# Side-chain changes in a minibinder against Enterocin A Immunity

The starting design was a 79-residue minibinder that laid its first helix along a largely helical face of Enterocin A Immunity, from Clostridium, with its second helix supporting one edge. All structures and shifts in binding described here were computed, and none was checked by experiment.

Target sequence: MNKKYYDLINELQKILDDPKVKSDKELAHILTSYKDKLENGGEYKLVCTKLTNAIATYVRHNHFKAPESVLKLYNHLANVESQYRGLFSFITWF

Starting design: MSPEKRAELARRVSNIITFIKIIIRLLFNIYVEVVAEIYANPGGEDQAELIEIRDELKAAIQNLEDLEKSAEKILKKLQ

Backbone model:
């Protein structure tokens, strides 16, 4: 198992243990779904991109309310995504 | 209007929608970073300013979401 898979799966489990996340069935379902995809060998970058999009959409549609633990995860994922895709994609559109 | 011109205008509107989505995401990333700073320094010297910035980012994102919806309506009419 690649270390980055293990680290993210463990972080997701810690977040799922947060009472604020447990009490939010939609949020818990999103996080569990992507944790399961990682555990079943889903492609890491693709799962991270989709998870990042799902969190952003959830937060905007939940009146910009989300537990601090989820926002910290989002910041981590968004920084990883920016390294691989953002600048290149932006340049090719202009 | 010719079908070719209609398709060209639809393509241009579709590109604009893509750009709006990118801007929303960039602003949302900044929004989350500002929220993280607020959480990290409760009662900090610039907390009131950070709260104003957070609220302005939220409003800007919501305005862009409305613009995206309008552009999507235009695209639908061109298709």
């Amino acid at each position: 198992m690649n270390k980055k898979y293990y680290d993210l799966i463990n972080e997701l489990q810690k977040i799922l243990d947060d009472p604020k996340v447990k009490s939010d069935k939609e949020l818990a379902h999103i996080l569990t779904s992507y944790k399961d995809k990682l555990e079943n060998g889903g492609e890491y970058k693709l799962v991270c991109t989709k998870l990042t999009n799902a969190i952003a959409t959830y937060v905007r549609h939940n009146h910009f309310k989300a537990p601090e633990s989820v926002l910290k995860l989002y910041n981590h994922l968004a920084n990883v995504e920016s390294q691989y895709r953002g600048l290149f994609s932006f340049i090719t559109w202009f | 209007m010719s079908p070719e011109k209609r398709a060209e205008l639809a393509r241009r509107v579709s590109n604009i929608i893509t750009f709006i989505k990118i801007i929303i995401r960039l602003l949302f990333n900044i929004y989350v970073e500002v929220v993280a700073e607020i959480y990290a320094n409760p009662g900090g010297e610039d907390q009131a300013e950070l709260i104003e910035i957070r609220d302005e980012l939220k409003a800007a994102i919501q305005n862009l979401e409305d613009l995206e919806k309008s552009a999507e309506k235009i695209l639908k009419k061109l298709q």

On the binder's first helix, Phe28 sat among target residues Ala56, Val59, Arg60, Phe64 and Tyr74, while Val32 rested on the target's Leu71, Tyr74 and Asn75. Binder Arg25 and Asn29 added hydrogen bonds nearby. From the second helix, Lys58, Ile61 and Gln62 gathered around Phe64 in a target loop, and Glu65 formed a salt bridge with target Arg60. This design was the first baseline, and each mutant was built on and compared with the best design so far.

## Tyr39Asn

Tyr39Asn ranked about level with the baseline and was not kept. The tyrosine had leaned on target Glu68, which the shorter asparagine hardly reached, suggesting that this contact contributed little.

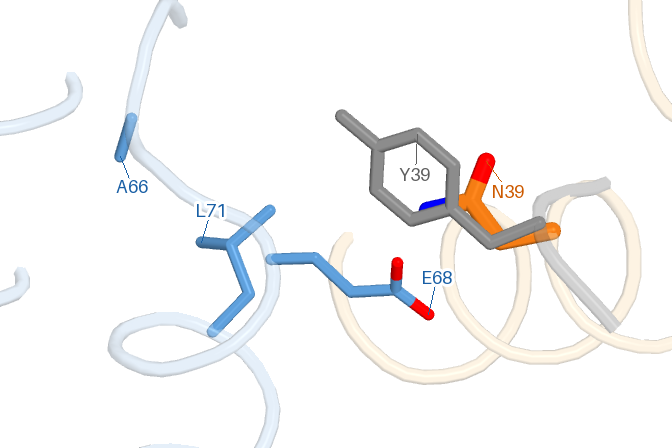
Tyr39Asn beside target Glu68 and Leu71, with the old side chain in gray, the new one in orange and target residues in blue. Throughout, dashed lines are the polar contacts of just the one model drawn; the text follows the consensus of the predictions, so the two can differ.

## Asn29Phe and Val32Asn

Predicted affinity fell sharply with Asn29Phe and Val32Asn. Binder Asn29 had hydrogen-bonded to target Tyr74, and Val32 had covered the adjoining nonpolar surface. The mutant could not be placed reliably. Reversing the polar and nonpolar character of these positions may have spoiled both interactions.

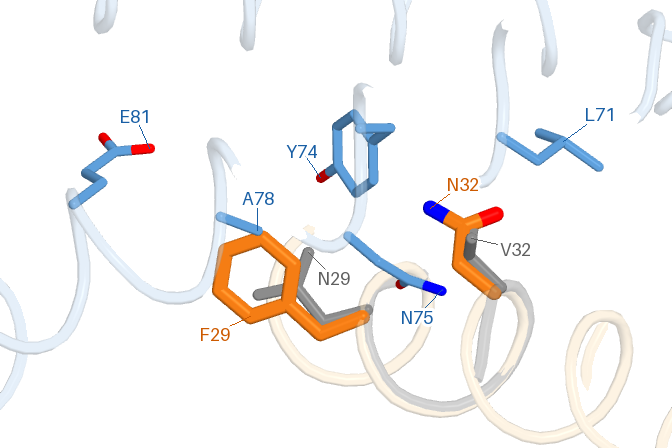
Asn29Phe and Val32Asn, overlaid on the baseline pose, near target Leu71, Tyr74 and Asn75.

## Arg25His and Val32Ala

The mutant combining Arg25His and Val32Ala ranked lower. The arginine had hydrogen-bonded to target Asn53 and Tyr74 and paired with target Glu81. With no dependable pose, the explanation is tentative: histidine offers less reach and usually no charge, while alanine covers less surface than valine.

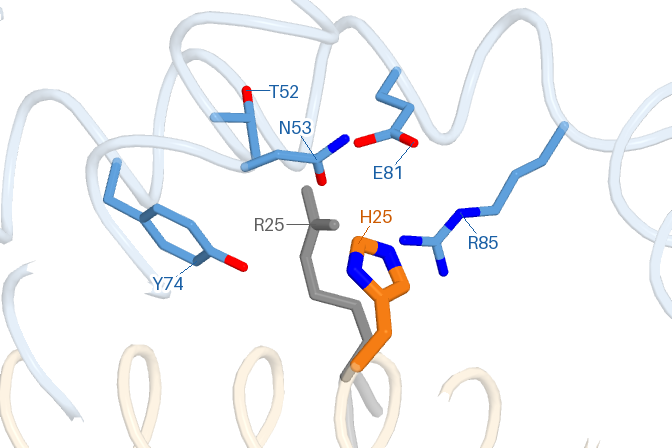
Arg25His with target Asn53, Tyr74 and Glu81.

## Asn29Tyr and Val32Ile

Together, Asn29Tyr and Val32Ile were predicted to be harmful. Both original residues had touched target Tyr74, and both replacements were larger. Crowding is plausible, but the mutant's placement was uncertain and neither change was tested alone.

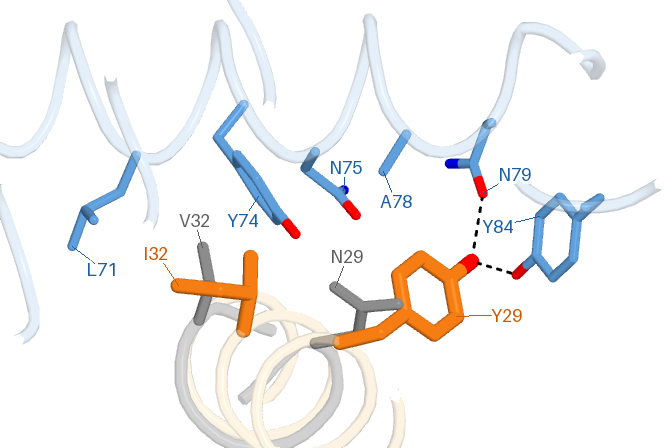
Asn29Tyr and Val32Ile near target Leu71, Tyr74 and Asn75.

## Tyr31Trp and Glu33Arg

With Tyr31Trp and Glu33Arg, predicted affinity rose. The tyrosine had touched only target Phe64, whereas tryptophan's broader ring system also reached the target's Val59 and Leu71. At binder position 33, a glutamate that merely brushed target Asn75 gave way to an arginine that hydrogen-bonded to target Asn79. The wider nonpolar contact, the new bond or both could explain the gain. Both changes entered the baseline.

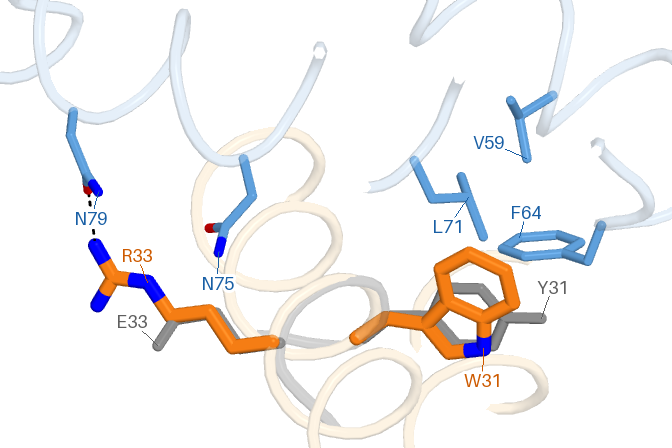
Tyr31Trp and Glu33Arg with target Val59, Phe64, Leu71, Asn75 and Asn79.

## Tyr39Glu

Tyr39Glu was predicted to be harmless but was not adopted. Like the tyrosine, glutamate lay against target Glu68, now bringing two negative charges together. Surrounding water may have softened the repulsion.

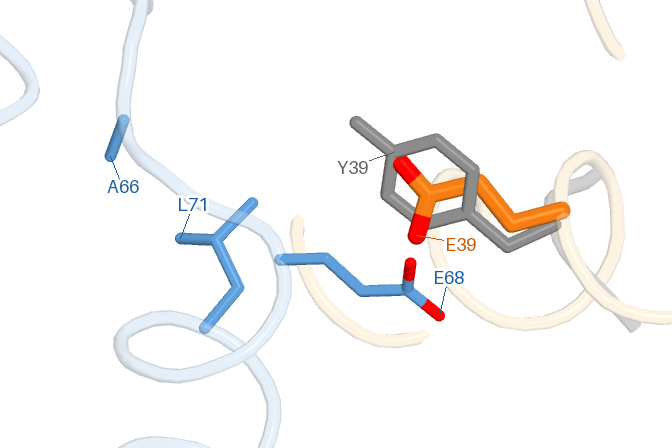
Tyr39Glu beside target Ala66, Glu68 and Leu71.

## Phe28Ile and Val32Leu

Phe28Ile with Val32Leu made a far poorer predicted binder. The phenylalanine had spanned the target surface from Ala56 to Tyr74, with the valine alongside on target Leu71 and Tyr74. No convincing pose emerged for the mutant. Since both replacements were hydrophobic, shape probably mattered here as well as oiliness.

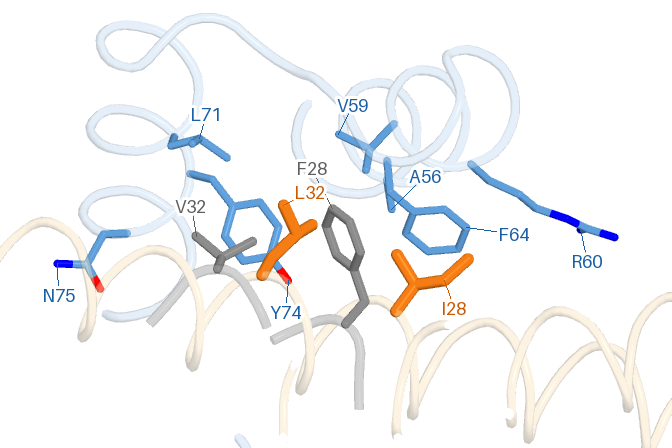
Phe28Ile and Val32Leu among target Ala56, Arg60, Phe64, Leu71 and Tyr74.

## Arg25Tyr and Trp31Glu

By the model, the mutant carrying Arg25Tyr and Trp31Glu was much less likely to bind. Its position on the target was unresolved. Glutamate would be a poor match for the nonpolar patch that tryptophan had covered, and a rigid tyrosine might not reproduce arginine's bonds to target Asn53, Tyr74 and Glu81.

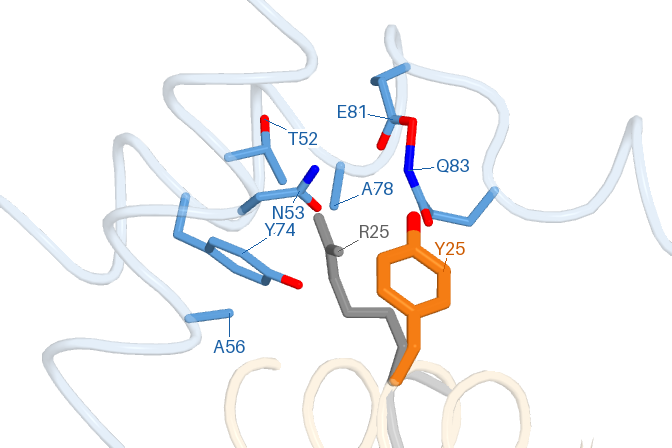
Arg25Tyr, overlaid on the baseline pose, near target Asn53, Tyr74 and Glu81.

## Ala36Leu

Ala36Leu ranked higher than the baseline. Alanine had made no lasting contact from this spot on the first helix, but leucine reached target Leu71, Lys72 and Asn75. Binder Arg33 also gained a hydrogen bond to that asparagine. The larger side chain apparently filled unused space and extended the hydrophobic contact, and it was carried forward.

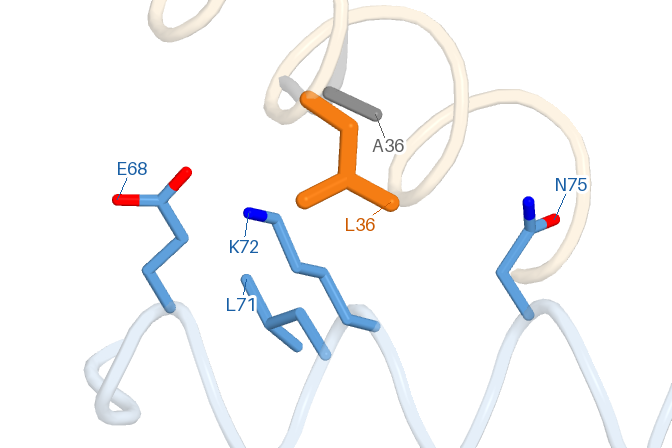
Ala36Leu with target Leu71, Lys72 and Asn75.

## Ile16Met and Arg33Lys

Predicted affinity held steady with Ile16Met and Arg33Lys, so the baseline stood. Binder position 16 had no stable target contact in either form. Lysine preserved arginine's hydrogen bonds to target Asn75 and Asn79, as another long donor reasonably could.

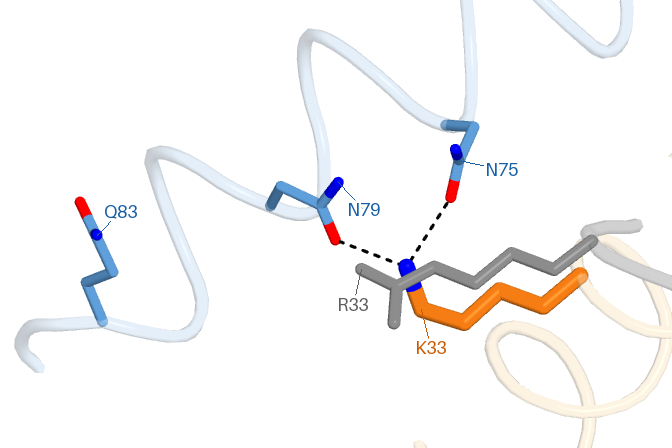
Arg33Lys near target Asn75, Asn79 and Gln83.

## Arg25Lys and Phe28Tyr

Arg25Lys plus Phe28Tyr gave a poorer predicted binder. Lysine only grazed target Asn53 and Tyr74, where arginine had made hydrogen bonds. Tyrosine kept most of phenylalanine's neighbors but lost target Phe64. Either loss might have mattered, as might the cost of burying a hydroxyl group.

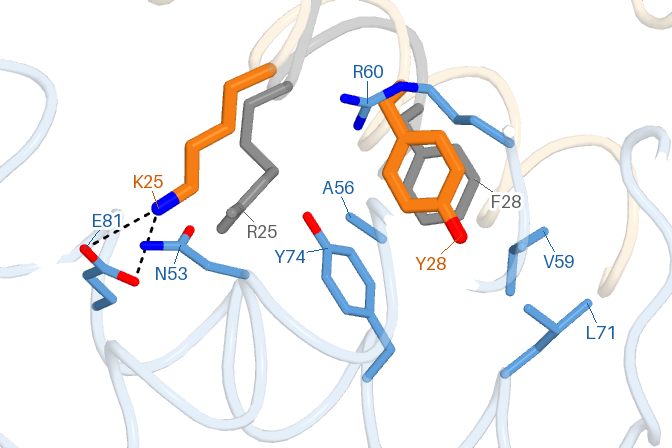
Arg25Lys and Phe28Tyr with target Asn53, Ala56, Val59, Arg60 and Tyr74.

## Phe19Asp and Phe28Val

The pairing of Phe19Asp and Phe28Val ranked alongside the baseline and was not retained. Aspartate gave up a contact with target Phe90, while valine held on to target Ala56, Arg60 and Tyr74 but lost Val59 and Phe64. New contacts, from binder Arg25 to target Thr52 and binder Ile61 to target Arg60, may have compensated. An aromatic ring at position 28 was evidently not indispensable.

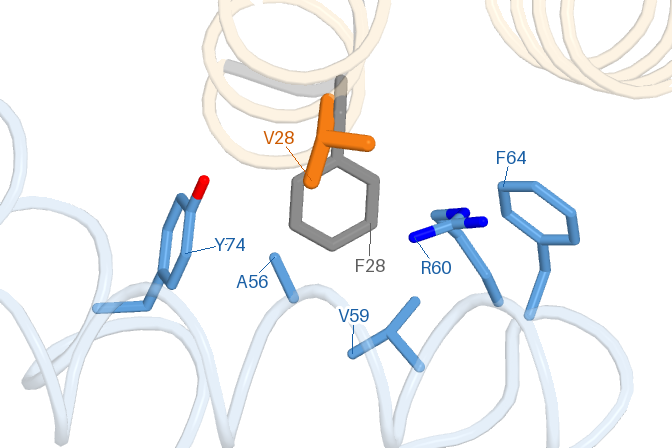
Phe28Val among target Ala56, Val59, Arg60, Phe64 and Tyr74.

## Tyr39Leu

Tyr39Leu left predicted affinity about the same, and tyrosine stayed. Leucine took over the contact with target Glu68, again suggesting a position with little chemical preference.

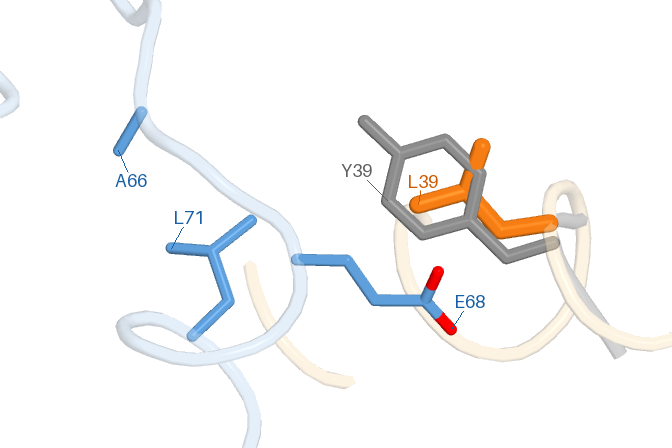
Tyr39Leu beside target Ala66, Glu68 and Leu71.

## Val32Met and Glu65Gln

Predicted affinity fell when Val32Met was combined with Glu65Gln. Methionine kept valine's contacts and added target Asn75, which lost its hydrogen bond to binder Arg33. On the second helix, glutamine replaced the salt bridge to target Arg60 with a hydrogen bond and packing. The cost could have come from the extra bulk, the missing charge or both.

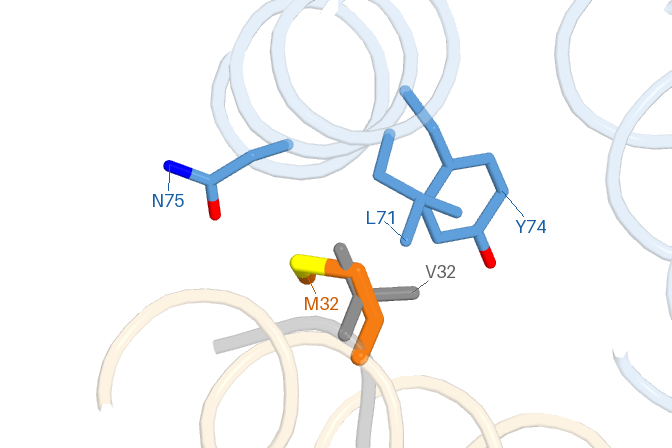
Val32Met with target Leu71, Tyr74 and Asn75.

## Phe19Trp

Phe19Trp was predicted to be neutral and was left out. Phenylalanine had rested on target Phe90, whereas tryptophan only skimmed target Trp93. The original ring contact seemed dispensable.

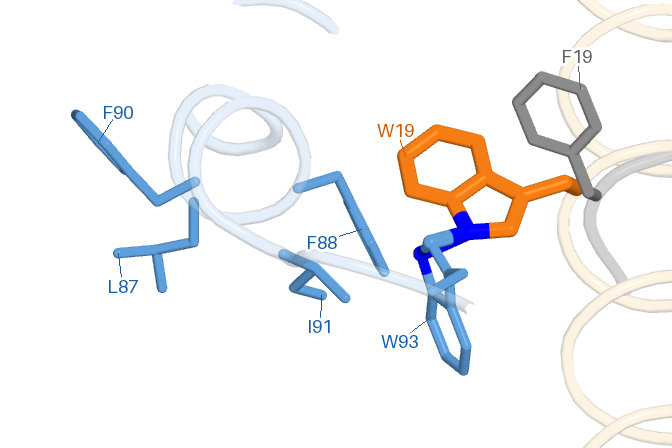
Phe19Trp near target Leu87, Phe90 and Trp93.

## Arg25Gln

By the model, Arg25Gln was about as likely to bind as the baseline, which remained in place. Glutamine lost the hydrogen bonds to target Asn53 and Tyr74, and binder Arg33 lost its bond to target Asn75. The contacts do not explain this tolerance, which cautions against blaming position 25 alone for the earlier paired losses.

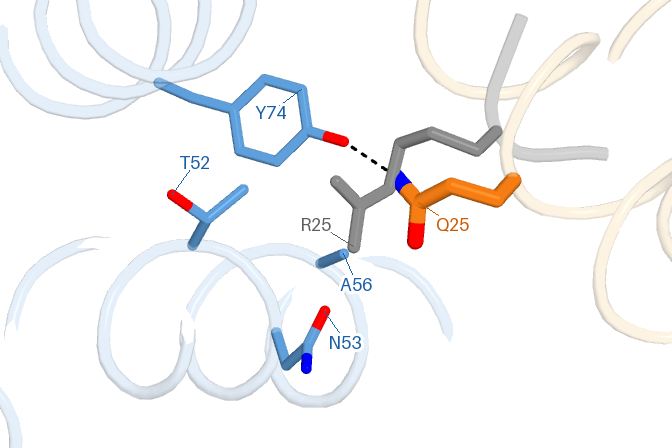
Arg25Gln with target Thr52, Asn53 and Tyr74.

## Arg33Glu and Glu72Lys

Arg33Glu with Glu72Lys ranked about the same and was not kept. Glutamate scarcely reached target Asn75 and Asn79, arginine's former bonding partners, and binder position 72 made no steady contact before or after. This hints that tryptophan mattered more in the earlier gain, though Tyr31Trp was never tested alone.

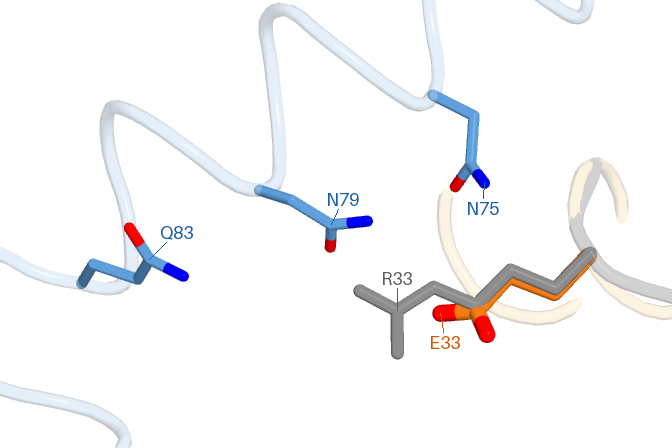
Arg33Glu near target Asn75, Asn79 and Gln83.

## Lys58Met

Lys58Met was predicted to be harmless, leaving the baseline unchanged. Both side chains lay against target Phe64, so lysine probably contributed through its carbon chain more than its charge. Binder Arg25 lost its hydrogen bond to target Tyr74 without apparent cost.

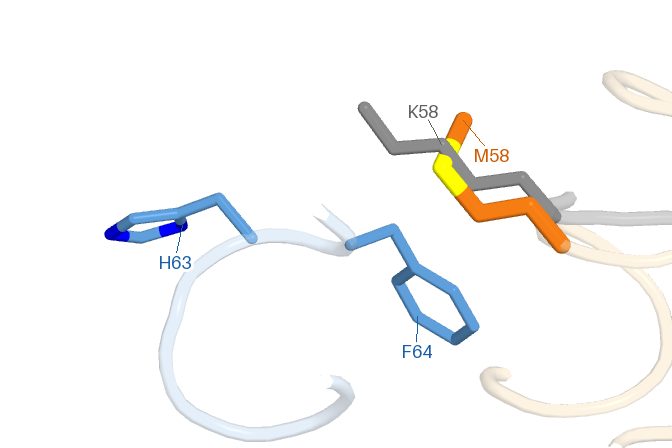
Lys58Met beside target His63 and Phe64.

## The final design: Tyr31Trp, Glu33Arg and Ala36Leu

The best design carried Tyr31Trp, Glu33Arg and Ala36Leu. It ranked far higher than the start, with a confidently predicted interface.

Final design: MSPEKRAELARRVSNIITFIKIIIRLLFNIWVRVVLEIYANPGGEDQAELIEIRDELKAAIQNLEDLEKSAEKILKKLQ

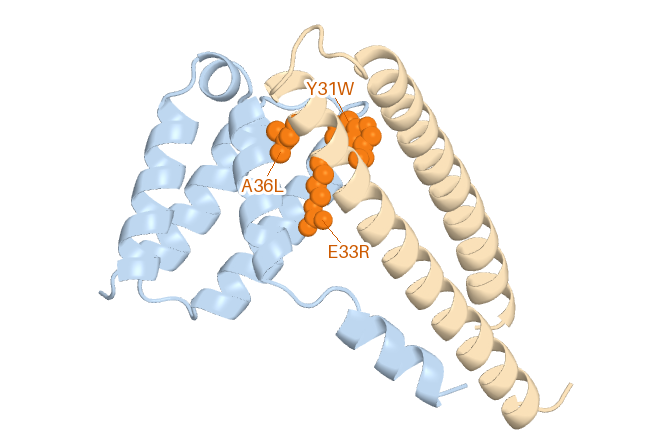
The final complex, with the target in pale blue, the binder in pale orange and the changed side chains as orange spheres.

## What this target wants from a binder

The predictions favored broad hydrophobic coverage of target Val59, Phe64, Leu71 and Tyr74, supplied by binder Phe28, a large aromatic at 31, a compact valine at 32 and a leucine at 36. They also supported keeping binder Asn29 against target Tyr74 and an acid at binder position 65 opposite target Arg60, although that evidence came from paired changes.

Binder positions 19, 33, 39 and 58 were permissive. Position 25 accepted glutamine, and position 28 accepted valine in one pairing, though its isoleucine and tyrosine mutants ranked lower. The predictions argued against combinations that put a charge at 31, a bulky ring at 25 or 29, or another residue at 32. Every mutant that replaced Val32 ranked lower, always with a second change that may have shared the blame.